# Designing a minibinder against a lumazine-binding protein

The target is a lumazine-binding protein from Pseudoalteromonas, or possibly one domain of it.

Target sequence: MKKYQCFLFLVTLLHTPISAAQSDDETAIRAAINKYFAAFSEANAQNLQDVFLPEMQMIGNVRGKPWILQGDKLAEGLKTRAPETLKTRVYFIDITHDAAMAKVNNVNVETGTAYTDYLFFLKVQNEWKIAHKGYTRFKQTVIPELP

Starting binder sequence: EEEKVKIKNDEDIEEFIDDVDDTVLSFYYVELQNAKEAGEEAKEEVIEEVAEFLDIDDDAVEIVLKAWKARR

Modelled complex:
């Protein structure tokens, strides 16, 4: 009367082969996202230069006004900032051919200051790079647990 | 026509800095330092730009940016 284990095993086998091709692109994008987060947590401007396209631009809402910045200027400004203890999350990665969008979040665990970023990626010369960032800043009242 | 944020004391400074994005403040801090090295005209141009974007008085710009850097 307890035959459910055979069905669960078959379902598990069917899922494994499907992810291989997207796993390579997704793995590279996740690595770029982690290096992006590490730039802020370590105050490491080189990490941004490594993952940004030279043309990278960002836009956010700052006090109700659009704020536009070049990626190299973000990296330059990062040299004036201190390291942070961040909790991070990747909500999704959506990949189509040589373009992708990721929604990500980071929160400073001491202050509750959070950023939600919508990162637009392009695959250029077989590397995934951040081409654009749209973002918002807010105070996050529920800070996810550290792993 | 919009009202400017009044920066009169340390509490006003801290509240304002906490409300503004570190990305913005770090960029303008660097721009102001570069402009100071380039000369008084460049410095005044950056101050006017920052004051306009942040809706604060010109004389509050350096106060805010220096206070931000000292707390970071």
């Amino acid at each position: 009367m307890k035959k459910y284990q055979c069905f669960l095993f078959l379902v598990t086998l069917l899922h494994t082969p499907i992810s291989a091709a997207q796993s390579d692109d997704e793995t590279a994008i996740r690595a770029a996202i982690n290096k992006y987060f590490a730039a802020f947590s370590e105050a490491n401007a080189q990490n941004l230069q490594d993952v940004f396209l030279p043309e990278m631009q960002m836009i956010g809402n700052v006090r109700g006004k659009p704020w536009i910045l070049q990626g190299d200027k973000l990296a330059e400004g990062l040299k004036t900032r201190a390291p942070e203890t961040l909790k991070t999350r990747v909500y999704f990665i959506d990949i189509t051919h040589d373009a992708a969008m990721a929604k990500v979040n980071n929160v400073n665990v001491e202050t509750g200051t959070a950023y939600t970023d919508y990162l637009f990626f392009l695959k250029v010369q077989n590397e995934w790079k951040i081409a654009h960032k749209g973002y918002t800043r807010f105070k996050q009242t529920v800070i996810p647990e550290l792993p | 026509e919009e009202e400017k944020v009044k920066i009169k004391n340390d509490e006003d400074i801290e509240e304002f800095i906490d409300d503004v994005d570190d990305t913005v403040l770090s960029f303008y801090y660097v721009e102001l330092q570069n402009a100071k090295e380039a000369g008084e005209e460049a410095k005044e141009e950056v101050i006017e730009e920052v004051a306009e974007f942040l809706d604060i008085d010109d004389d509050a710009v350096e106060i805010v940016l220096k206070a931000w850097k000292a707390r970071r």

Every structure and outcome here reflects a computed prediction of the interface rather than a laboratory measurement.

1. The starting design is our first reference, and its loop residue D57 has no steady contact with the target. What is the verdict on D57E? Indifferent: no real change in binding is predicted. The glutamate is no more engaged than the aspartate, which probably explains why the extra length does not matter. We keep D57.

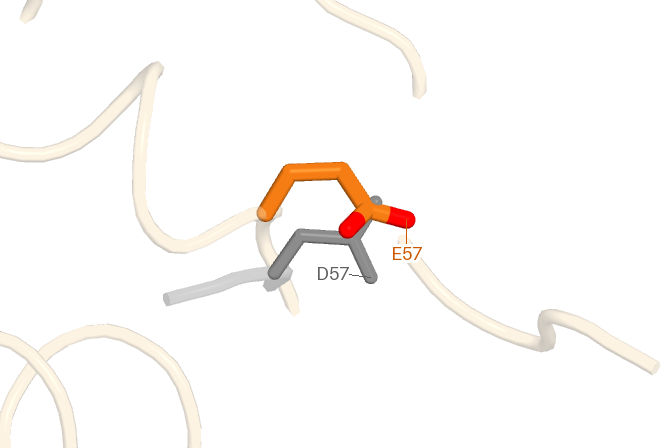
D57E, with the old side chain in gray and the new in orange; target residues, blue in close-ups, are too distant to appear here. Here and below, any dashes link polar atoms that lie close in one sampled model; the text follows the consensus of the predictions, so the two can differ.

2. In helix 2, the binder's D22 only grazes target R81 and Y115. Would D22P be expected to raise or lower binding? Neither; it would likely leave binding unchanged. Proline rests against target Y115 and R137, while binder T23 loses touch with target L74. The gain and the loss may offset each other, and the reference stands.

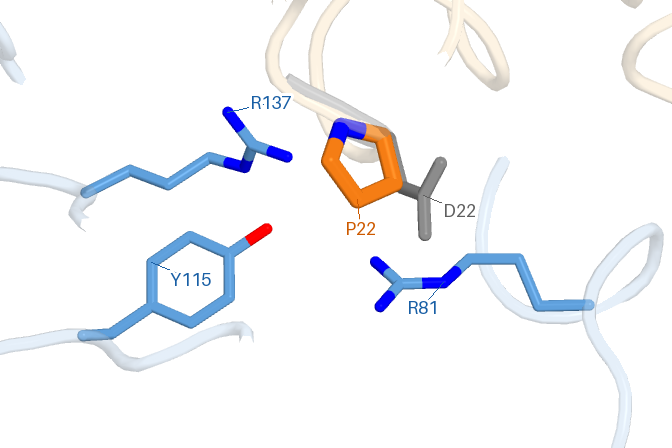
D22P, shown with target residues R81, Y115 and R137.

3. Further along helix 2, S26 lies against target G77 and R81. Does the binder do better with S26A? No, predicted binding is about the same. Alanine meets the same target residues, suggesting that the serine hydroxyl contributes little here. The substitution is not carried forward.

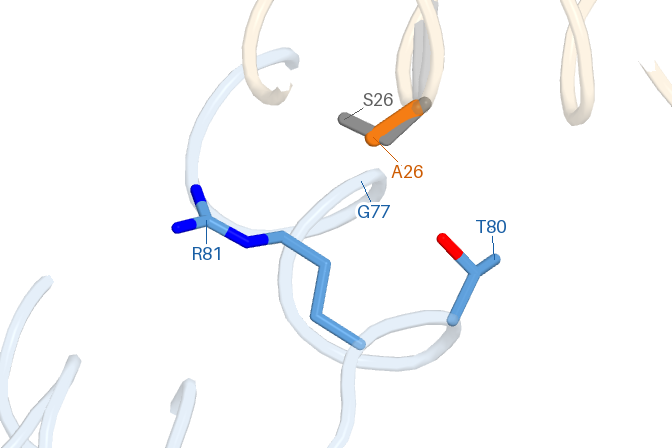
S26A beside target G77, T80 and R81.

4. The binder's T23, also in helix 2, touches target L74. What verdict describes the predicted effect of T23S on binding? Improvement, and a large one. Serine gives up L74 and hydrogen-bonds to target W67. Nearby, binder D21 loses its hydrogen bond and packing with target Y115, while binder D22 settles against target R81, though close to the like charge of target E84. Removing threonine's methyl group plausibly frees the hydroxyl to reach the tryptophan. This design becomes the reference.

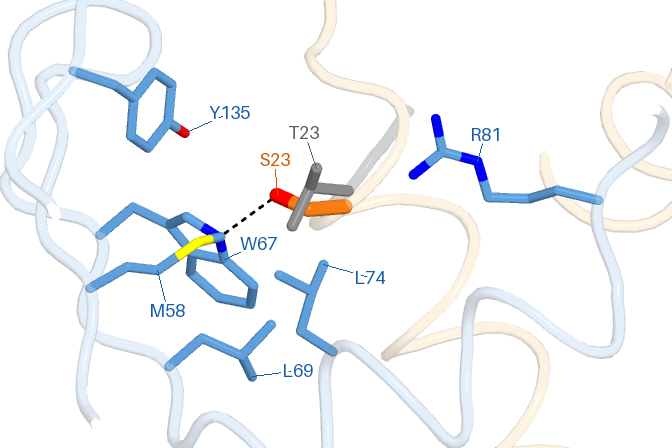
T23S among target M58, W67, L69, L74, R81 and Y135.

5. With S23 in place, the binder's S26 still sits against target G77 and R81. Is the S26P design expected to bind more tightly than the reference? No, far less tightly. Proline keeps those neighbors, but the salt bridge from binder D18 to target K139 disappears, binder K69 leaves target T80, and binder D22 shifts from target R81 to Y115. Since alanine is tolerated here in the starting design, the likely trouble is proline itself, which lacks a backbone amide hydrogen and can distort a helix. We keep S26.

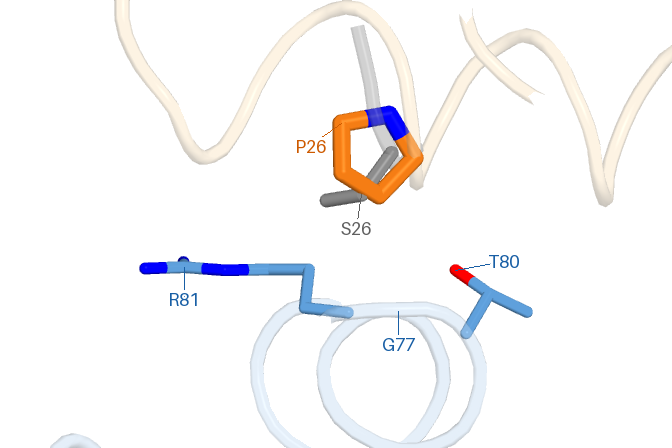
S26P with target G77, T80 and R81.

6. In the loop before helix 2, the binder's D21 nestles against target V62, Y135 and R137, forming a hydrogen bond to Y135 and a salt bridge with R137. What is the verdict on D21F? Unfavorable: much weaker predicted binding. The binder cannot be placed reliably on the target, so there are no new contacts to interpret. Presumably a bulky, uncharged ring cannot stand in for a small carboxylate with polar partners. D21 stays.

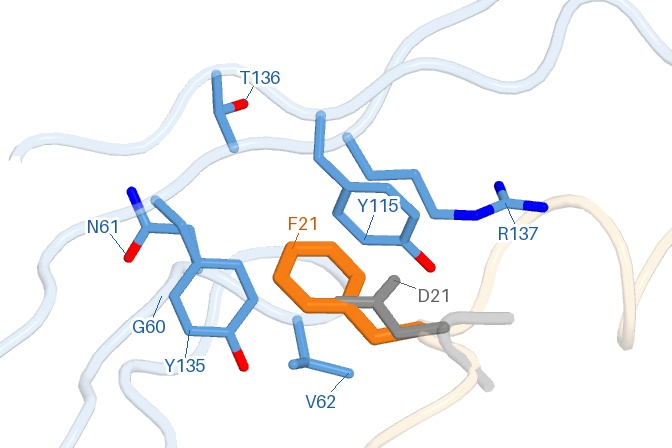
D21F, with surrounding target residues including V62, Y115, Y135 and R137.

7. The binder's D19, in helix 1, forms a salt bridge with target R63. Relative to the reference, should D19E raise or lower binding? Neither; binding is expected to stay about level. Glutamate makes the same salt bridge, perhaps because the flexible arginine can accommodate an acid of either length. The reference retains D19.

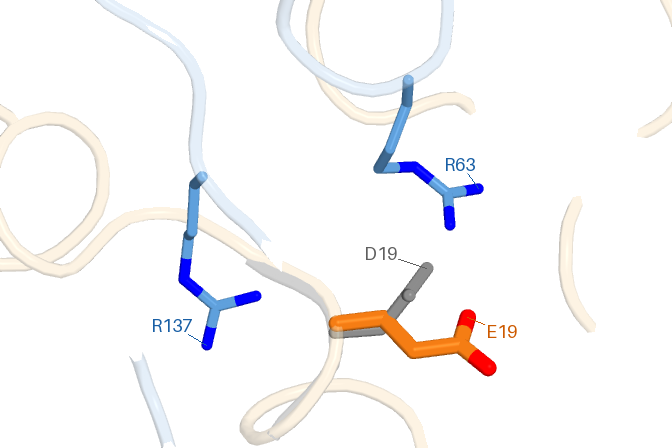
D19E near target R63 and R137.

8. Also in helix 1, F16 leans on target R63. Does the binder hold the target better with F16A? No, it is predicted to bind far worse. Alanine makes a backbone hydrogen bond to R63, binder D19 and V20 close in on that arginine, and binder E31 pairs with target K73. However, binder D18, D21 and D22 lose their respective contacts with target K139, V62 and R81. An aromatic face suits arginine's flat, charged end, and may also steady this stretch of the binder. We keep F16.

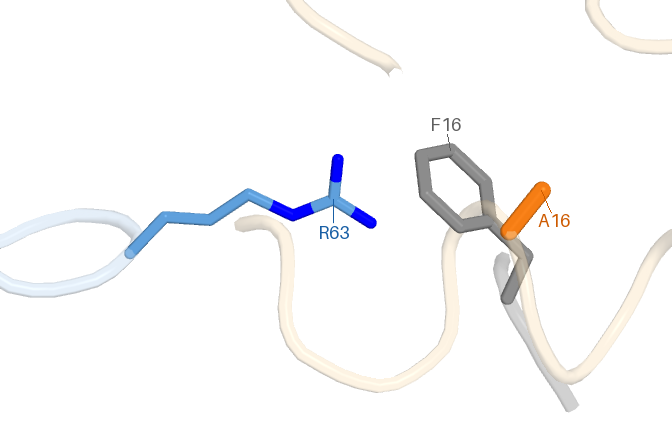
F16A next to target R63.

9. Return to the binder's D21, with its packing against target V62 and its polar links to target Y135 and R137. What is the predicted consequence of D21Y for binding? Decline, and a steep one. Tyrosine still contacts these residues and hydrogen-bonds to the backbone of target N61, but the aspartate's polar links are gone. Binder S23 also loses its bond to target W67, and binder D22 leaves target R81. Both aromatic replacements fare badly, suggesting a need for small size, negative charge or both. The reference is unchanged.

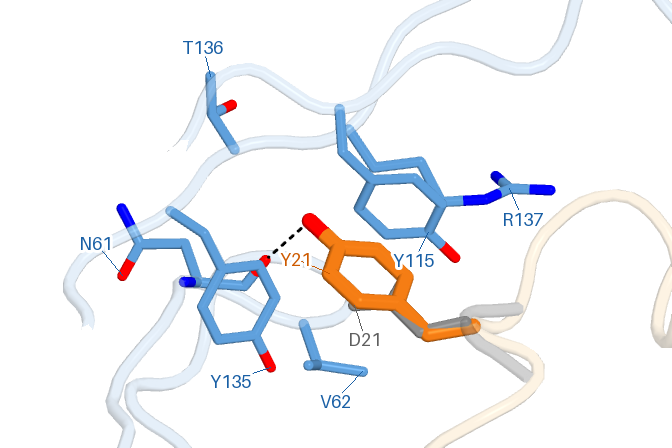
D21Y, with target residues including N61, V62, Y135 and R137.

10. In helix 3, the binder's F53 fits against target V62, K65 and W67 and makes a backbone hydrogen bond to K65. Does the F53L design bind more tightly than the reference? No, less tightly, according to the prediction. Leucine preserves those contacts, but the surroundings rearrange: target R63 exchanges binder F16 for L54 and D55, binder D21 leaves target V62, and binder S23 loses its bond to target W67. The larger ring may be what seats the binder so that these other contacts can form. F53 stays.

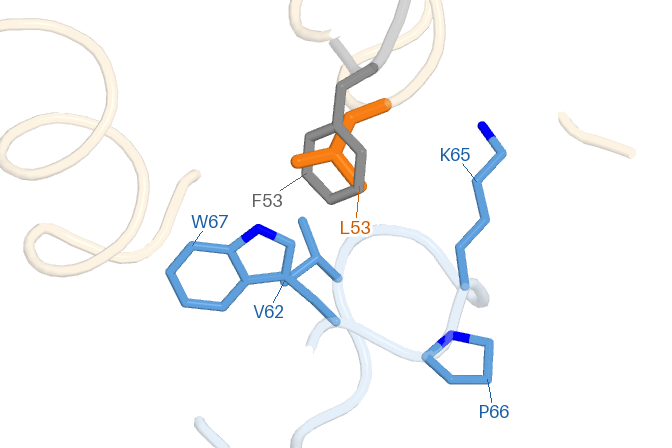
F53L alongside target V62, K65, P66 and W67.

11. From helix 2, the binder's V24 also touches target V62 and W67. What is the verdict on V24T? Unfavorable: weaker binding is predicted. Threonine keeps the packing and adds a hydrogen bond to W67, yet binder S23 loses its own bond to that residue. Binder V20 gains contact with target R63, while binder D22 parts from target R81. The new hydroxyl may compete with S23 while bringing polarity into a greasy patch, so an added hydrogen bond need not be a net gain. We keep V24.

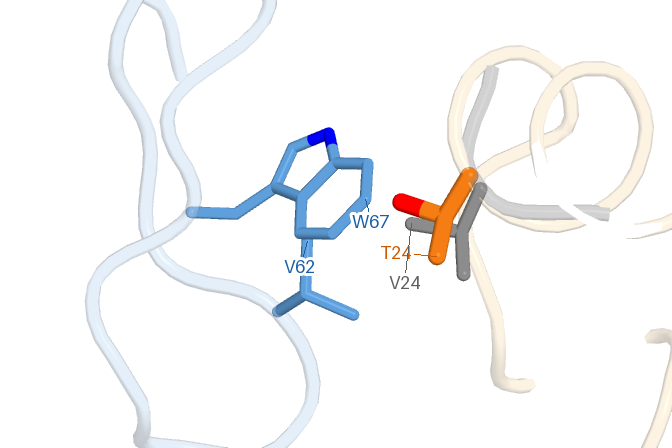
V24T with target V62 and W67.

12. The binder's Y28, in helix 2, is another neighbor of target W67. Would Y28I be expected to raise or lower binding? Lower it, most likely, and by a lot. Isoleucine makes no lasting target contact. Binder D21 and K69 gain hydrogen bonds to target Y115 and T80 respectively, but binder D18, D21 and E52 lose their respective links to target K139, V62 and K65. The shorter, branched side chain probably cannot reach the tryptophan as the ring does. Y28 remains.

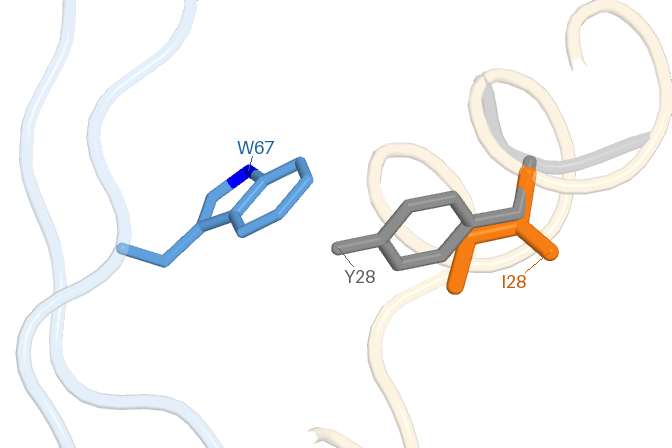
Y28I and target W67.

13. In helix 3, the binder's E52 makes a backbone hydrogen bond to target K65. Does the binder do better with E52S? No, its modelled binding is about the same. Serine preserves the bond, as we might expect when the main chain supplies the contact and the side chain has little to do. The reference keeps E52.

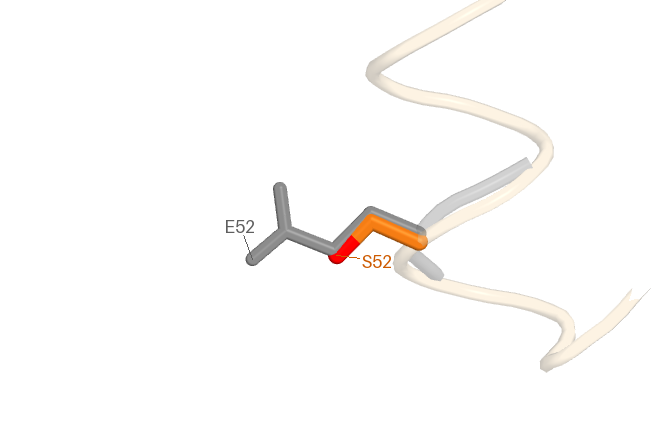
E52S, with no target residue near enough to be drawn.

14. The binder ends in a loop residue, R72, which just brushes target R81 and A82. Which word sums up the predicted effect of R72Q on binding? Improvement. Glutamine lies against R81 and hydrogen-bonds to the backbone of A82, while binder K69 gains a hydrogen bond to the backbone of target T80. Replacing a positive charge with a neutral amide plausibly lets this end of the binder approach the target's arginine. This design, carrying T23S and R72Q, becomes the reference.

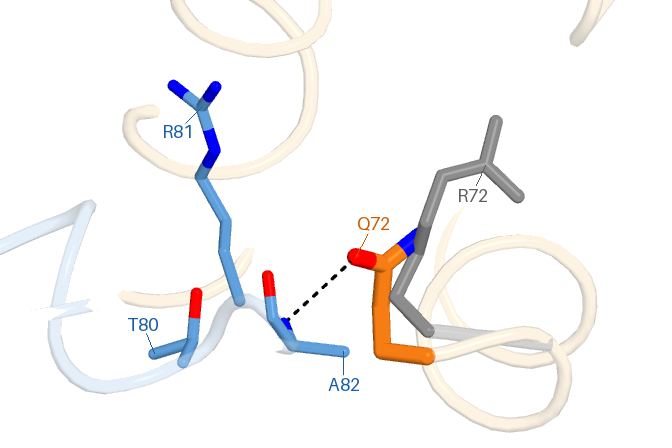
R72Q beside target T80, R81 and A82.

15. In helix 4, the binder's W68 rests on target T80 and R81. Is the W68E design predicted to bind more tightly than the new reference? No, less tightly. Glutamate finds no stable partner on the target, despite the arginine nearby. Binder D22 instead forms a salt bridge with R81 and hydrogen-bonds to target Y115, while binder S23 and K69 lose their bonds to target W67 and T80 respectively. Complementary charge apparently cannot replace the broad surface of the ring. We keep W68.

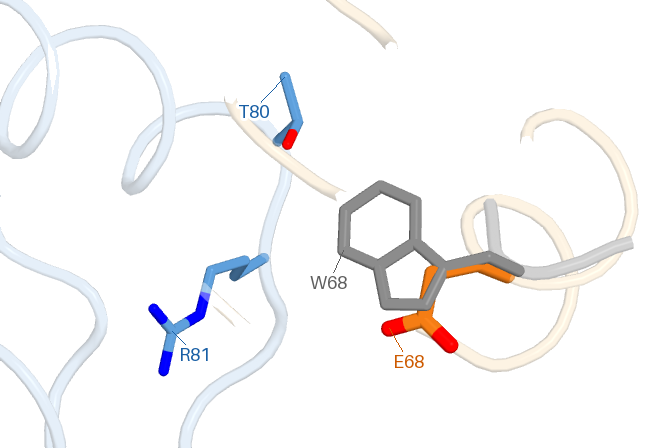
W68E with target T80 and R81.

16. Suppose that same binder tryptophan, lying against target T80 and R81, becomes a neutral amide. What is the verdict on W68Q? Unfavorable: far weaker binding is expected. Glutamine also makes no steady contact, and binder D22 again pairs with target R81. Binder S23 and K69 lose the same hydrogen bonds, although S23 still touches target W67, and binder Y28 now pulls away from W67. Both substitutions point to the missing ring as the likely cause, whatever the replacement's charge. The reference stands.

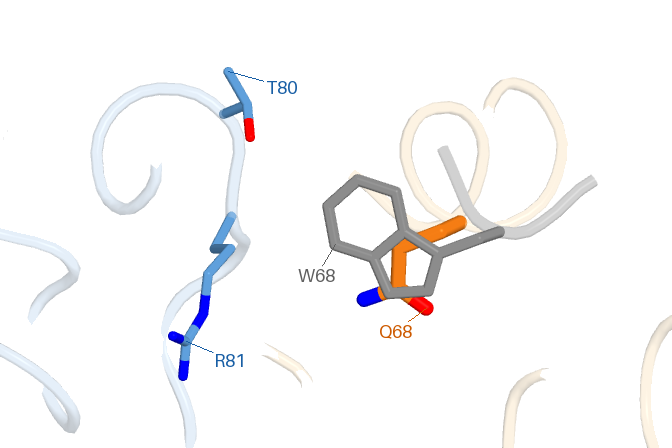
W68Q with target T80 and R81.

17. The binder's E11, in helix 1, has no persistent contact with the target. Should the charge reversal E11K raise or lower binding? Neither; predicted binding is essentially unchanged. Lysine does not engage the target either, so the charge here probably matters little to the interface. The substitution is not adopted.

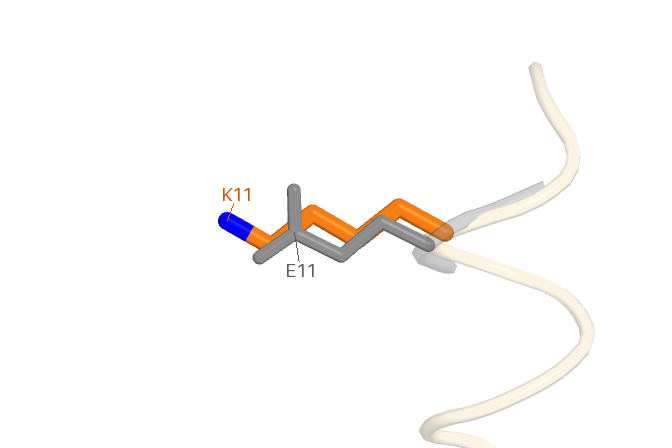
E11K, with no target residue close enough to show.

The best design overall is design 14, which combines T23S and R72Q. It is predicted to bind far better than the starting design, and its interface is modelled with confidence.

Final binder sequence: EEEKVKIKNDEDIEEFIDDVDDSVLSFYYVELQNAKEAGEEAKEEVIEEVAEFLDIDDDAVEIVLKAWKARQ

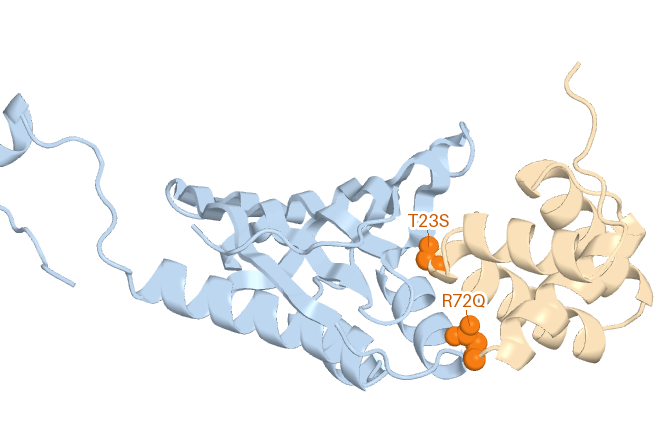
The whole final complex, with the target in pale blue, the binder in pale orange and the changed side chains, S23 and Q72, as orange spheres.

What, then, does this target want from a binder? Around target V62 and W67, the predictions favor nonpolar packing from binder V24 and the rings of Y28 and F53, together with a small hydroxyl side chain at binder position 23 to hydrogen-bond to W67. Binder F27 also lies on this patch, though its importance is untested.

At the target's arginines, the favored partner depends on the site. Target R137 and neighboring Y135 suit the compact, acidic D21 of the binder. Target R63 suits an aromatic ring at binder position 16 and accepts either acid at 19. Along target T80, R81 and A82, the predictions favor tryptophan at binder position 68 and neutral glutamine over arginine at 72.

In the binder, the predictions argue against replacing the rings at 16, 28, 53 and 68 with smaller side chains, and against an aromatic at 21, threonine at 24 or proline at 26. The substitutions tried at 11, 52 and 57, where the side chains make no steady contact with the target, leave predicted binding much as it is.